# Shaping a Minibinder Against a SpoVT-AbrB Domain

The surface covered by this binder lay on the N-terminal half of a bacterial SpoVT-AbrB domain-containing protein. It comprised several β-strands, their connecting loops and a short helix, with aliphatic side chains bordered by charged ones.

Target sequence: MKSTGIVRKVDELGRIVIPMELRRTLEINEKDPVEIFVDGEEIILRKFVSNAACIVTGEITPDNFTLFNHITLSPKGAEMLLNQLKEK

Starting 93-residue minibinder: DEVERYYARARRLAVSLYNVEDGELRLRLRLMEPGVNYAAEAAEPEPGDLVLELRVEDGNLSIALYDADDLSEPIAVAVVPLSARWRRVFRRQ

Here is the predicted structure of the unmutated complex.
């Protein structure tokens, strides 16, 4: 874990501003789902990543399938992966 | 009454922001110490920022995360019981 060196005051409304620089580090785009956890005196923000999404295309479709219990592919993503592997 | 004391305590909090590998951001709350000079940062959000709102209600800590561009709807919400550590942060004087 690395400290950013950034310290913020909590304002009189109980709000804390998290700079865009840190949002980019988290790869959180507009309206991306986020998980909030509390651990002791820490609040943890984590980008929610669905296990249902294809690792190649990012698609979530009813036709997605999972290999080896953790590799999820759409039919399109699977075809793209096969083409890349054939070129090795 | 409880709301006023919460806001007074909130103004005495500092938060260290740090990232971790694999897309986590950790915020550590701590009381500002008397006589210590903390760098003040502007509280006004800019486009692209995130805003985290903390409230204490009925023995619970409510946490809401907003995109600074849309403060009308949170992108994430959590409600947890106040832990002993959090009660020390928000303890009535």
């Amino acid at each position: 874990m690395k400290s950013t060196g950034i310290v913020r005051k909590v304002d009189e409304l109980g709000r804390i501003v998290i700079p865009m620089e840190l949002r980019r580090t988290l790869e959180i785009n507009e309206k991306d789902p986020v998980e909030i956890f509390v651990d002791g005196e820490e609040i943890i923000l984590r980008k929610f990543v669905s296990n249902a999404a294809c690792i190649v295309t990012g698609e979530i479709t009813p036709d997605n399938f999972t290999l080896f219990n953790h590799i999820t592919l759409s039919p399109k993503g699977a075809e793209m992966l096969l083409n890349q592997l054939k070129e090795k | 009454d409880e709301v006023e004391r919460y806001y007074a305590r909130a103004r005495r909090l500092a938060v260290s922001l740090y990232n971790v590998e694999d897309g986590e951001l950790r915020l550590r709350l701590r009381l500002m110490e008397p006589g210590v000079n903390y760098a003040a940062e502007a509280a006004e959000p800019e486009p692209g920022d995130l805003v985290l709102e903390l409230r204490v209600e009925d023995g619970n800590l409510s946490i809401a995360l907003y995109d600074a561009d849309d403060l009308s709807e949170p992108i994430a919400v959590a409600v947890v019981p106040l832990s002993a550590r959090w009660r020390r942060v928000f303890r009535r004087q």

All structures and binding effects described here were computed, not measured. Each variant was built on and compared with the working design, the best binder up to that point.

## The strand pairings and their flanking loops

The first variant combined G23V and D49W. Binder G23 grazed target L26 and L45 through K47, while D49 lay against target V17 and P19 and hydrogen-bonded to the M20 backbone. With both changes introduced, predicted binding stayed about the same. W49 traded the hydrogen bond for packing on M20, perhaps an even exchange, and V23 remained peripheral.

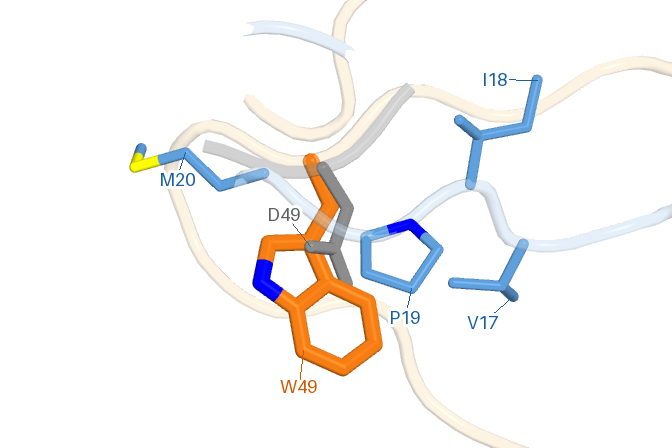
D49W beside target V17, I18, P19 and M20, with the old side chain gray, the new one orange and target residues blue. Throughout, dashed lines are the polar contacts of just the one model drawn; the text goes by what most predictions agree on, which may be fewer bonds.

L25M altered a second-strand leucine resting on target I18, L26 and L45, and A43E a loop residue near target V17. The model returned essentially unaltered binding. M25 kept those contacts and reached target L22, while E43 found no stable partner. Methionine appeared to be an adequate hydrophobic substitute.

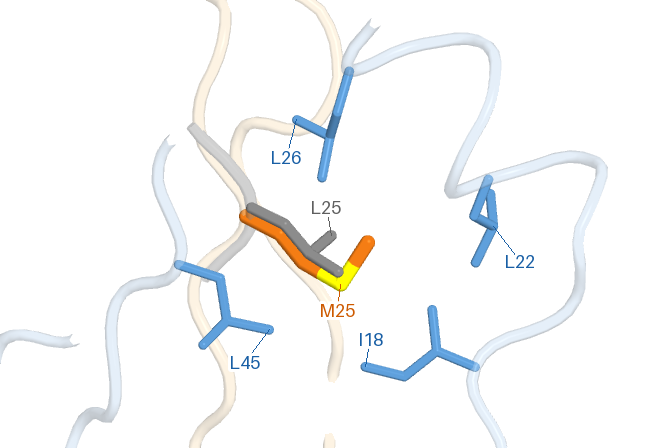
L25M with target I18, L22, L26 and L45.

Y6F, Y18I, L54F and V77Q came together. Binder Y18 touched target M1, S3 and E42, and L54 touched target I16 and I43; the other two made little contact. The set left predicted binding roughly unchanged. I18 in the binder retained only M1, and F54 lost I16 but kept its backbone hydrogen bond to target G14, suggesting some latitude at both positions.

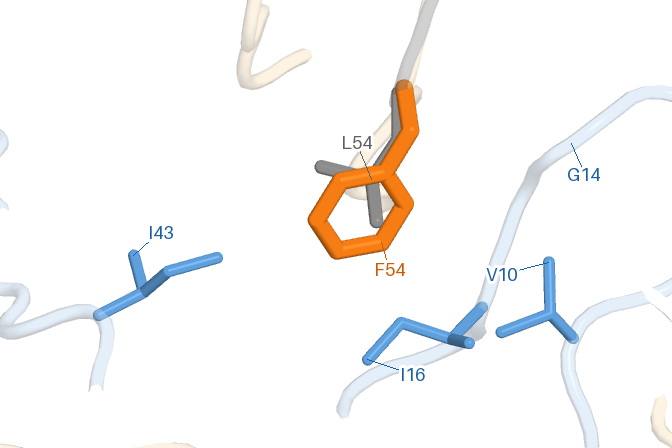
L54F with target V10, G14, I16 and I43.

The next variant carried E24L, L27F, L52Y and I63L. Binder E24 formed a salt bridge with target R46, and L27, L52 and I63 converged on target I43. These changes yielded a far looser predicted binder, with no reliable placement on the target. Two aromatic rings may have crowded the shared core, although removing the charge could also have mattered.

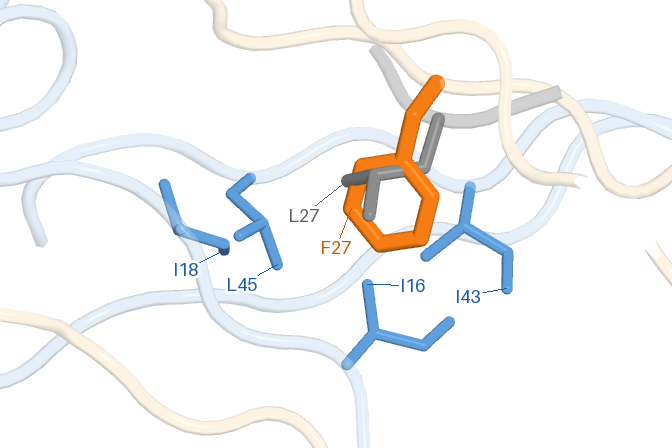
L27F with target I16, I18, I43 and L45.

D49L replaced the aspartate beside target V17, P19 and M20, and V80A shortened a side chain on target V38. The pair had no appreciable effect on modelled binding. L49 lay against V17 and M20, and A80 still reached V38. The aspartate's hydrogen bond again seemed dispensable.

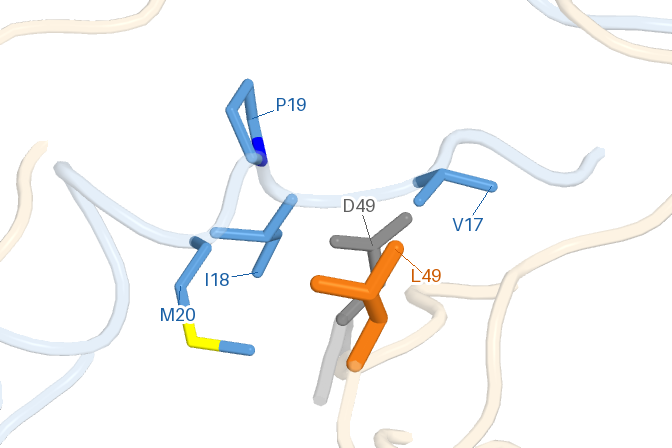
D49L with target V17, I18, P19 and M20.

V20G, R28K, L50R and L52F affected three strands. Binder V20 touched target M1, R28 paired with target E42, L50 met target I18 and R23, and L52 met target I16 and I43. Once these changes were made, predicted binding fell sharply, and the complex could not be modelled with confidence. R50 may have repelled target R23, or F52 may have been too bulky.

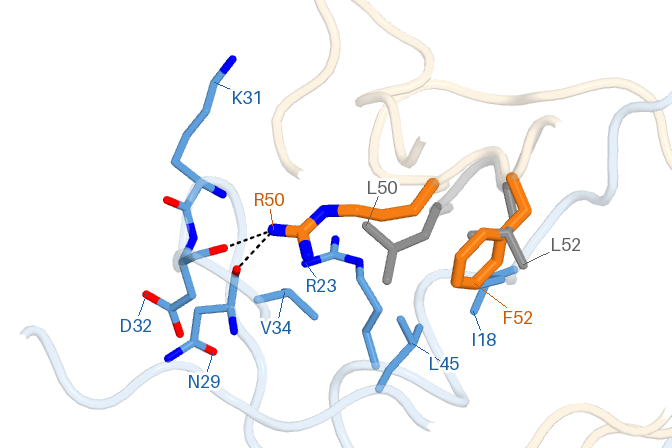
L50R and L52F with target I18, R23, N29, K31, D32, V34 and L45.

R11M, V15T, L50D and A76S replaced residues touching, respectively, target E12, I16, the I18 and R23 pair, and the V34 and I36 pair. The calculation indicated similar binding. D50 formed a salt bridge with R23 and S76 hydrogen-bonded to the V34 backbone, while the binder's first strand shifted its pairing by one residue. The new polar contacts plausibly offset lost packing.

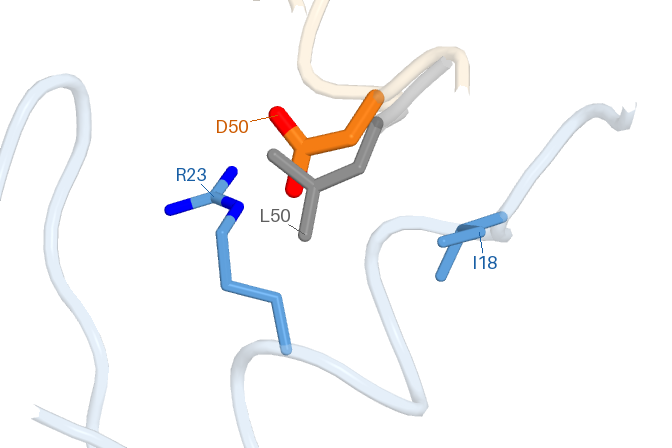
L50D with target I18 and R23.

A40F and A76M enlarged two alanines, one on target K9 and the other on target V34 and I36. They left expected binding where it was. F40 spread across target V7, R8 and K9, and M76 kept its partners. Contacts lost at binder V20 and L65 may have cancelled any gain.

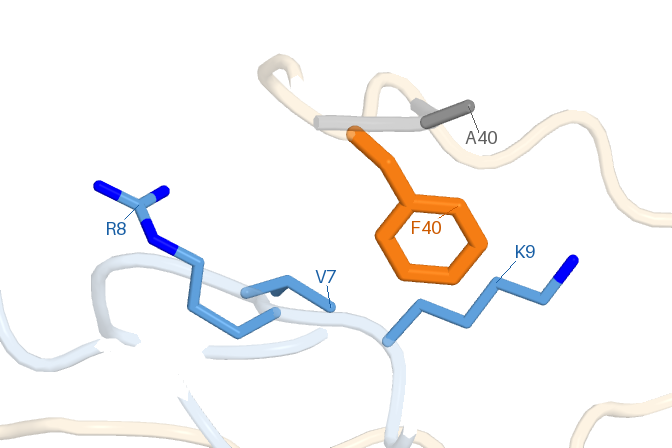
A40F with target V7, R8 and K9.

L54S and I63F changed residues that shared target I43 and also touched target I16 and I36, respectively. They yielded a binder predicted to match the working design. S54 hydrogen-bonded to the target G14 backbone, and F63 extended to target V38. The larger side chain may have compensated for the smaller.

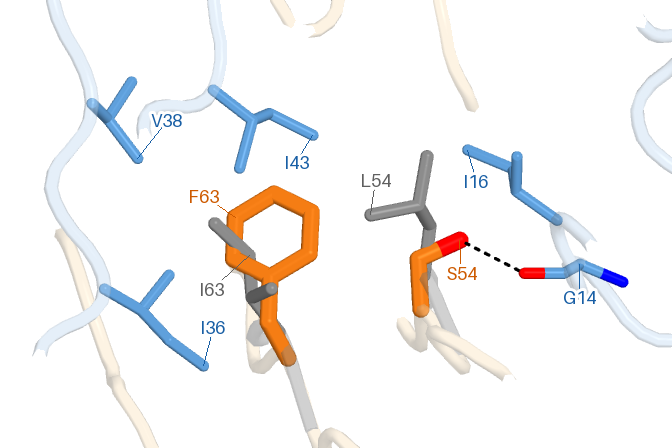
I63F and L54S with target G14, I16, I36, V38 and I43.

## Along the target's N-terminal segment

A14E, N19D, E24I and L29M were made together. Binder A14 and N19 only brushed the target, whereas E24 paired with target R46 and L29 touched target E41 and I43. The combination greatly weakened predicted binding and gave no dependable structure. Losing the R46 salt bridge was one possible cause among several.

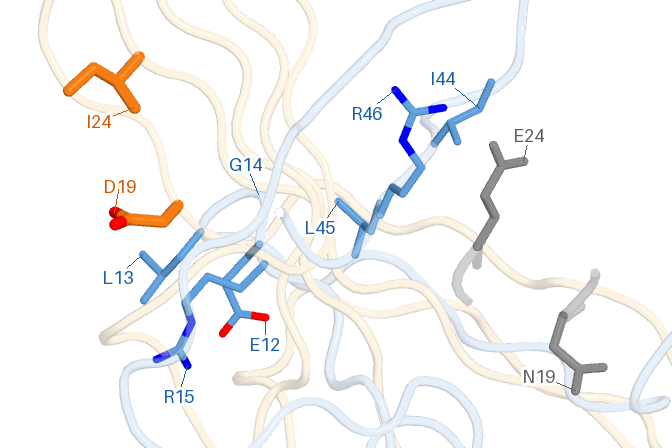
E24I and N19D, overlaid on the earlier design's pose, with target E12 through R15 and I44 through R46.

Another variant joined Y18V, N19Y, G23A and L54K. Binder Y18 contacted target M1, S3 and E42, L54 sat on target I16 and I43, and N19 and G23 made glancing contacts. With these substitutions, computed binding was far weaker and the binder's position uncertain. Because position 54 had accepted phenylalanine and serine, burying a charge there was a plausible, unproven explanation.

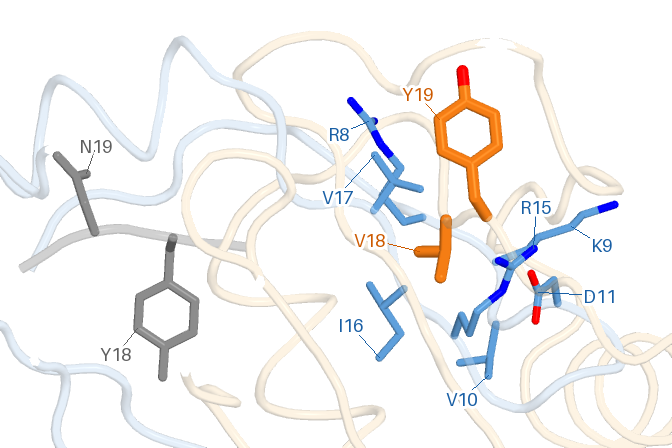
Y18V and N19Y, overlaid on the earlier design's pose, with target R8 through D11 and R15 through V17.

L17F and N19L both lay in the first strand, where L17 rested on target I6, R8 and L22, and N19 skimmed target M1, K2, T4 and T25. The model indicated improved binding, and this variant replaced the starting sequence as the working design. F17 reached target I18 and added backbone pairing with T4. L19 paired with the K2 backbone and nestled against T4 and T25. Together they appeared to lengthen the strand pairing and support it with hydrophobic packing.

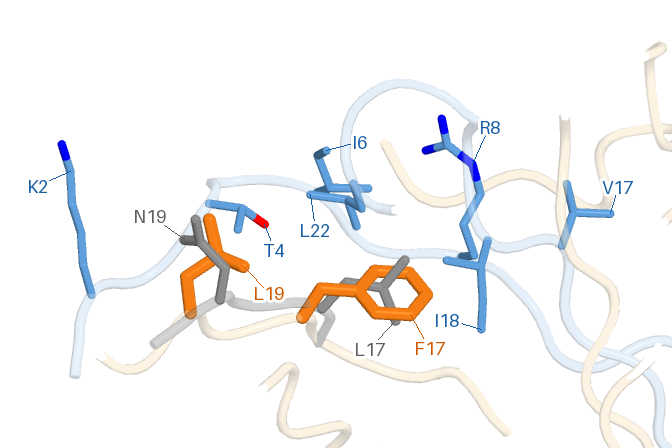
L17F and N19L with target K2, T4, I6, R8, V17, I18 and L22.

## The target's turns and central core

L13I, D22G, E53Q and W86L followed. Binder L13 touched target V10, E53 touched target R15, W86 contacted target G40, E41 and I43, and D22 had no regular partner. The changes yielded a tighter predicted binder, and all four were carried forward. I13 kept V10, Q53 hydrogen-bonded to the backbone of target L13, and L86 made only light contact. Binder L29 also regained a backbone bond to E41 lost in the previous step. The hydrogen bonds or a more accommodating glycine loop may have helped, but no change was isolated.

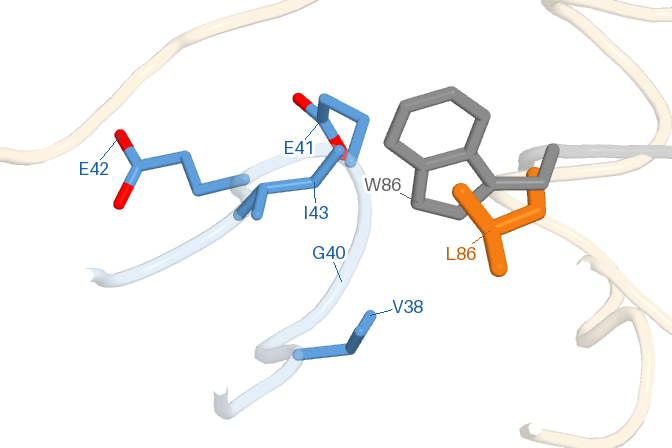
W86L with target V38, G40, E41, E42 and I43.

S16A, L27N, R28A and A40N were applied to this new working design. Binder L27 lay on target I16 and L45, R28 paired with target E42, A40 touched target V7 and K9, and S16 made little contact. The set severely weakened predicted binding, leaving no trustworthy arrangement. A polar amide in the core and a missing salt bridge were both likely liabilities.

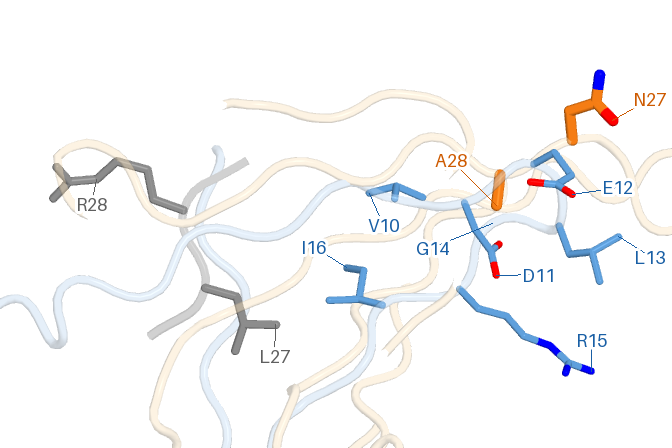
L27N and R28A, overlaid on the earlier design's pose, with target V10 through I16.

Y6H altered a helix residue that grazed target G14, and Y18W a strand residue covering target M1, K2 and S3. When both were introduced, expected binding hardly moved. W18 covered the same residues and H6 had no lasting contact, so the larger ring apparently added little.

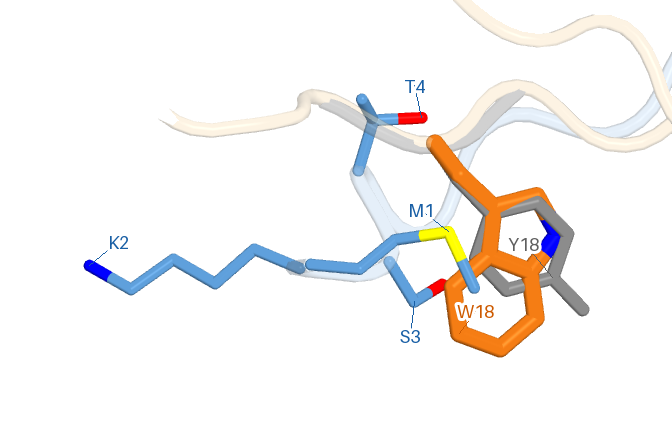
Y18W with target M1, K2, S3 and T4.

## The binder's first two strands and their neighbors

Y7R, Y18Q, L19N and Q53A came next. Binder Y7 touched target E12 and L13, Y18 covered the target's N-terminus, L19 met target T4 and T25, and Q53 bonded to the target L13 backbone. The computed result was strongly impaired binding. N19 preserved backbone pairing with target K2 but lost the packing, Q18 retained only target M1, and R7 and A53 scarcely made contact. Backbone pairing alone seemed insufficient.

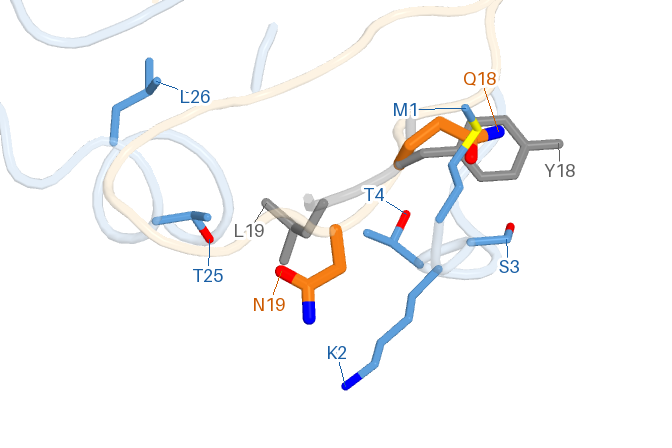
L19N and Y18Q with target M1 through T4, T25 and L26.

E24F, L27Y, E44Q and A76I were then combined. Binder E24 contacted target I44 and R46, L27 met target I16 and L45, E44 brushed target V17, and A76 met target V34 and I36. The changes greatly reduced predicted binding. The binder shifted, placing F24 on target K9 and Y27 against target R8 through V10 and I16. The second strand probably could not accept these rings in its original position.

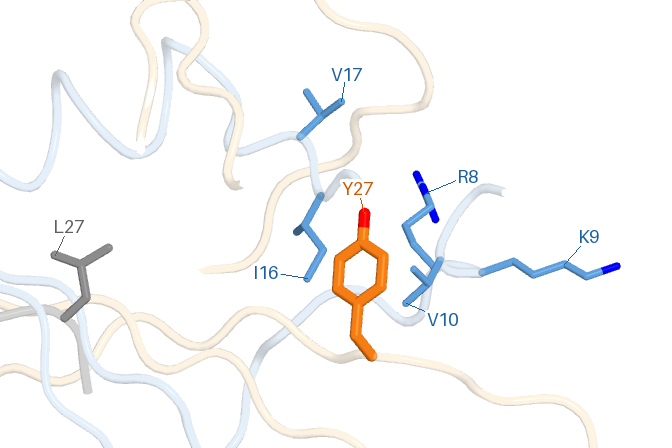
L27Y, with the old binder overlaid on the new pose, beside target R8, K9, V10, I16 and V17.

F17E, E24D, I75F and A78L made up another variant. Binder F17 contacted target T4, I6, R8, I16, I18 and L22, E24 paired with target R46, and I75 and A78 touched target V34 and I36, respectively. The result was a looser predicted binder. E17 gained a salt bridge with R8 but gave up its hydrophobic partners. The other three positions kept their contacts, making loss of the ring the likeliest cause.

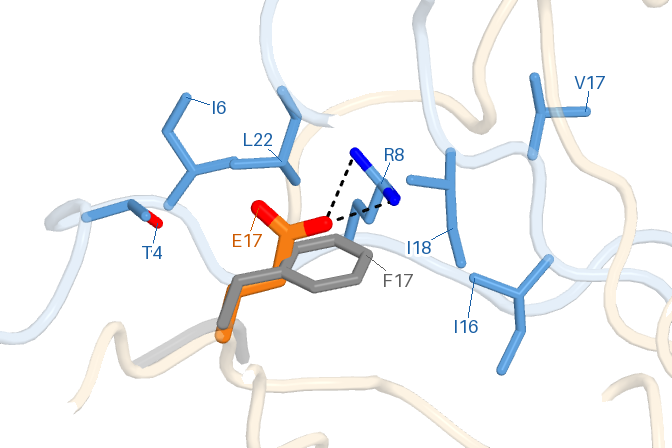
F17E with target T4, I6, R8, I16, V17, I18 and L22.

I13L restored leucine against target V10, and Y38Q replaced a loop tyrosine that grazed target V7. The pair weakened predicted binding. Binder L13 kept the same contacts, Q38 had no steady partner, and binder L27 lost its packing on target I16. These small differences did not clearly explain the decline.

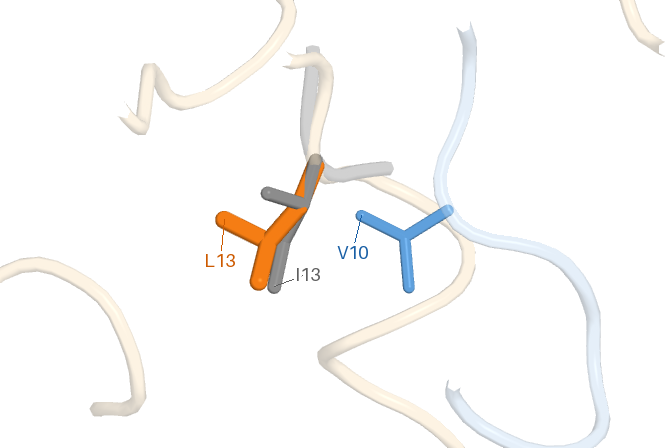
I13L with target V10.

## The interface as a whole

The best design carried L13I, L17F, N19L, D22G, E53Q and W86L. Its interface was modelled with confidence, and its predicted binding was far better than that of the starting design.

Final sequence: DEVERYYARARRIAVSFYLVEGGELRLRLRLMEPGVNYAAEAAEPEPGDLVLQLRVEDGNLSIALYDADDLSEPIAVAVVPLSARLRRVFRRQ

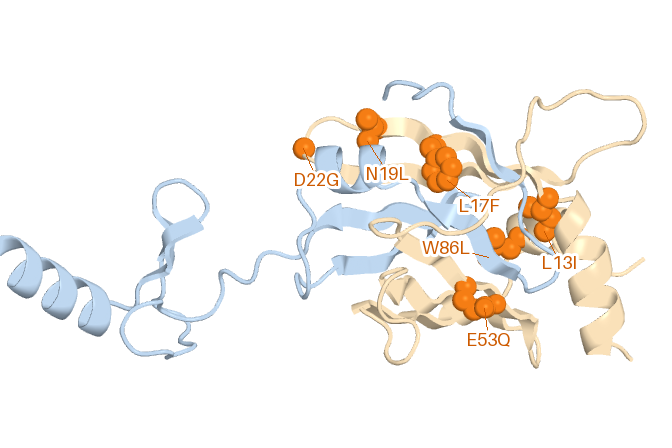
The final complex, with the target pale blue, the binder pale orange and side chains that differ from the start as orange spheres.

The predictions favored a binder that paired its backbone with the target's strands and reinforced those pairings with hydrophobic side chains. In the first strand, this meant an aromatic F17 reaching target I6, I18 and L22, together with L19 against target T4 and T25. Isoleucine appeared preferable to leucine at binder position 13, although it was never tested alone.

In the core, the predictions favored leucine at binder positions 27 and 52 and leucine or methionine at 25. At the rim, they favored complementary charges, with binder E24 facing target R46 and binder R26 and R28 facing target E42. Binder positions 49 and 76 accepted varied side chains without clear gain.

The changes to avoid, all inferred from variants with several substitutions, were aromatic rings at binder positions 27 and 52, a polar side chain at 27, a negative charge at 17, a positive charge at 50 or 54, and loss of the acid at 24 or the leucine at 19.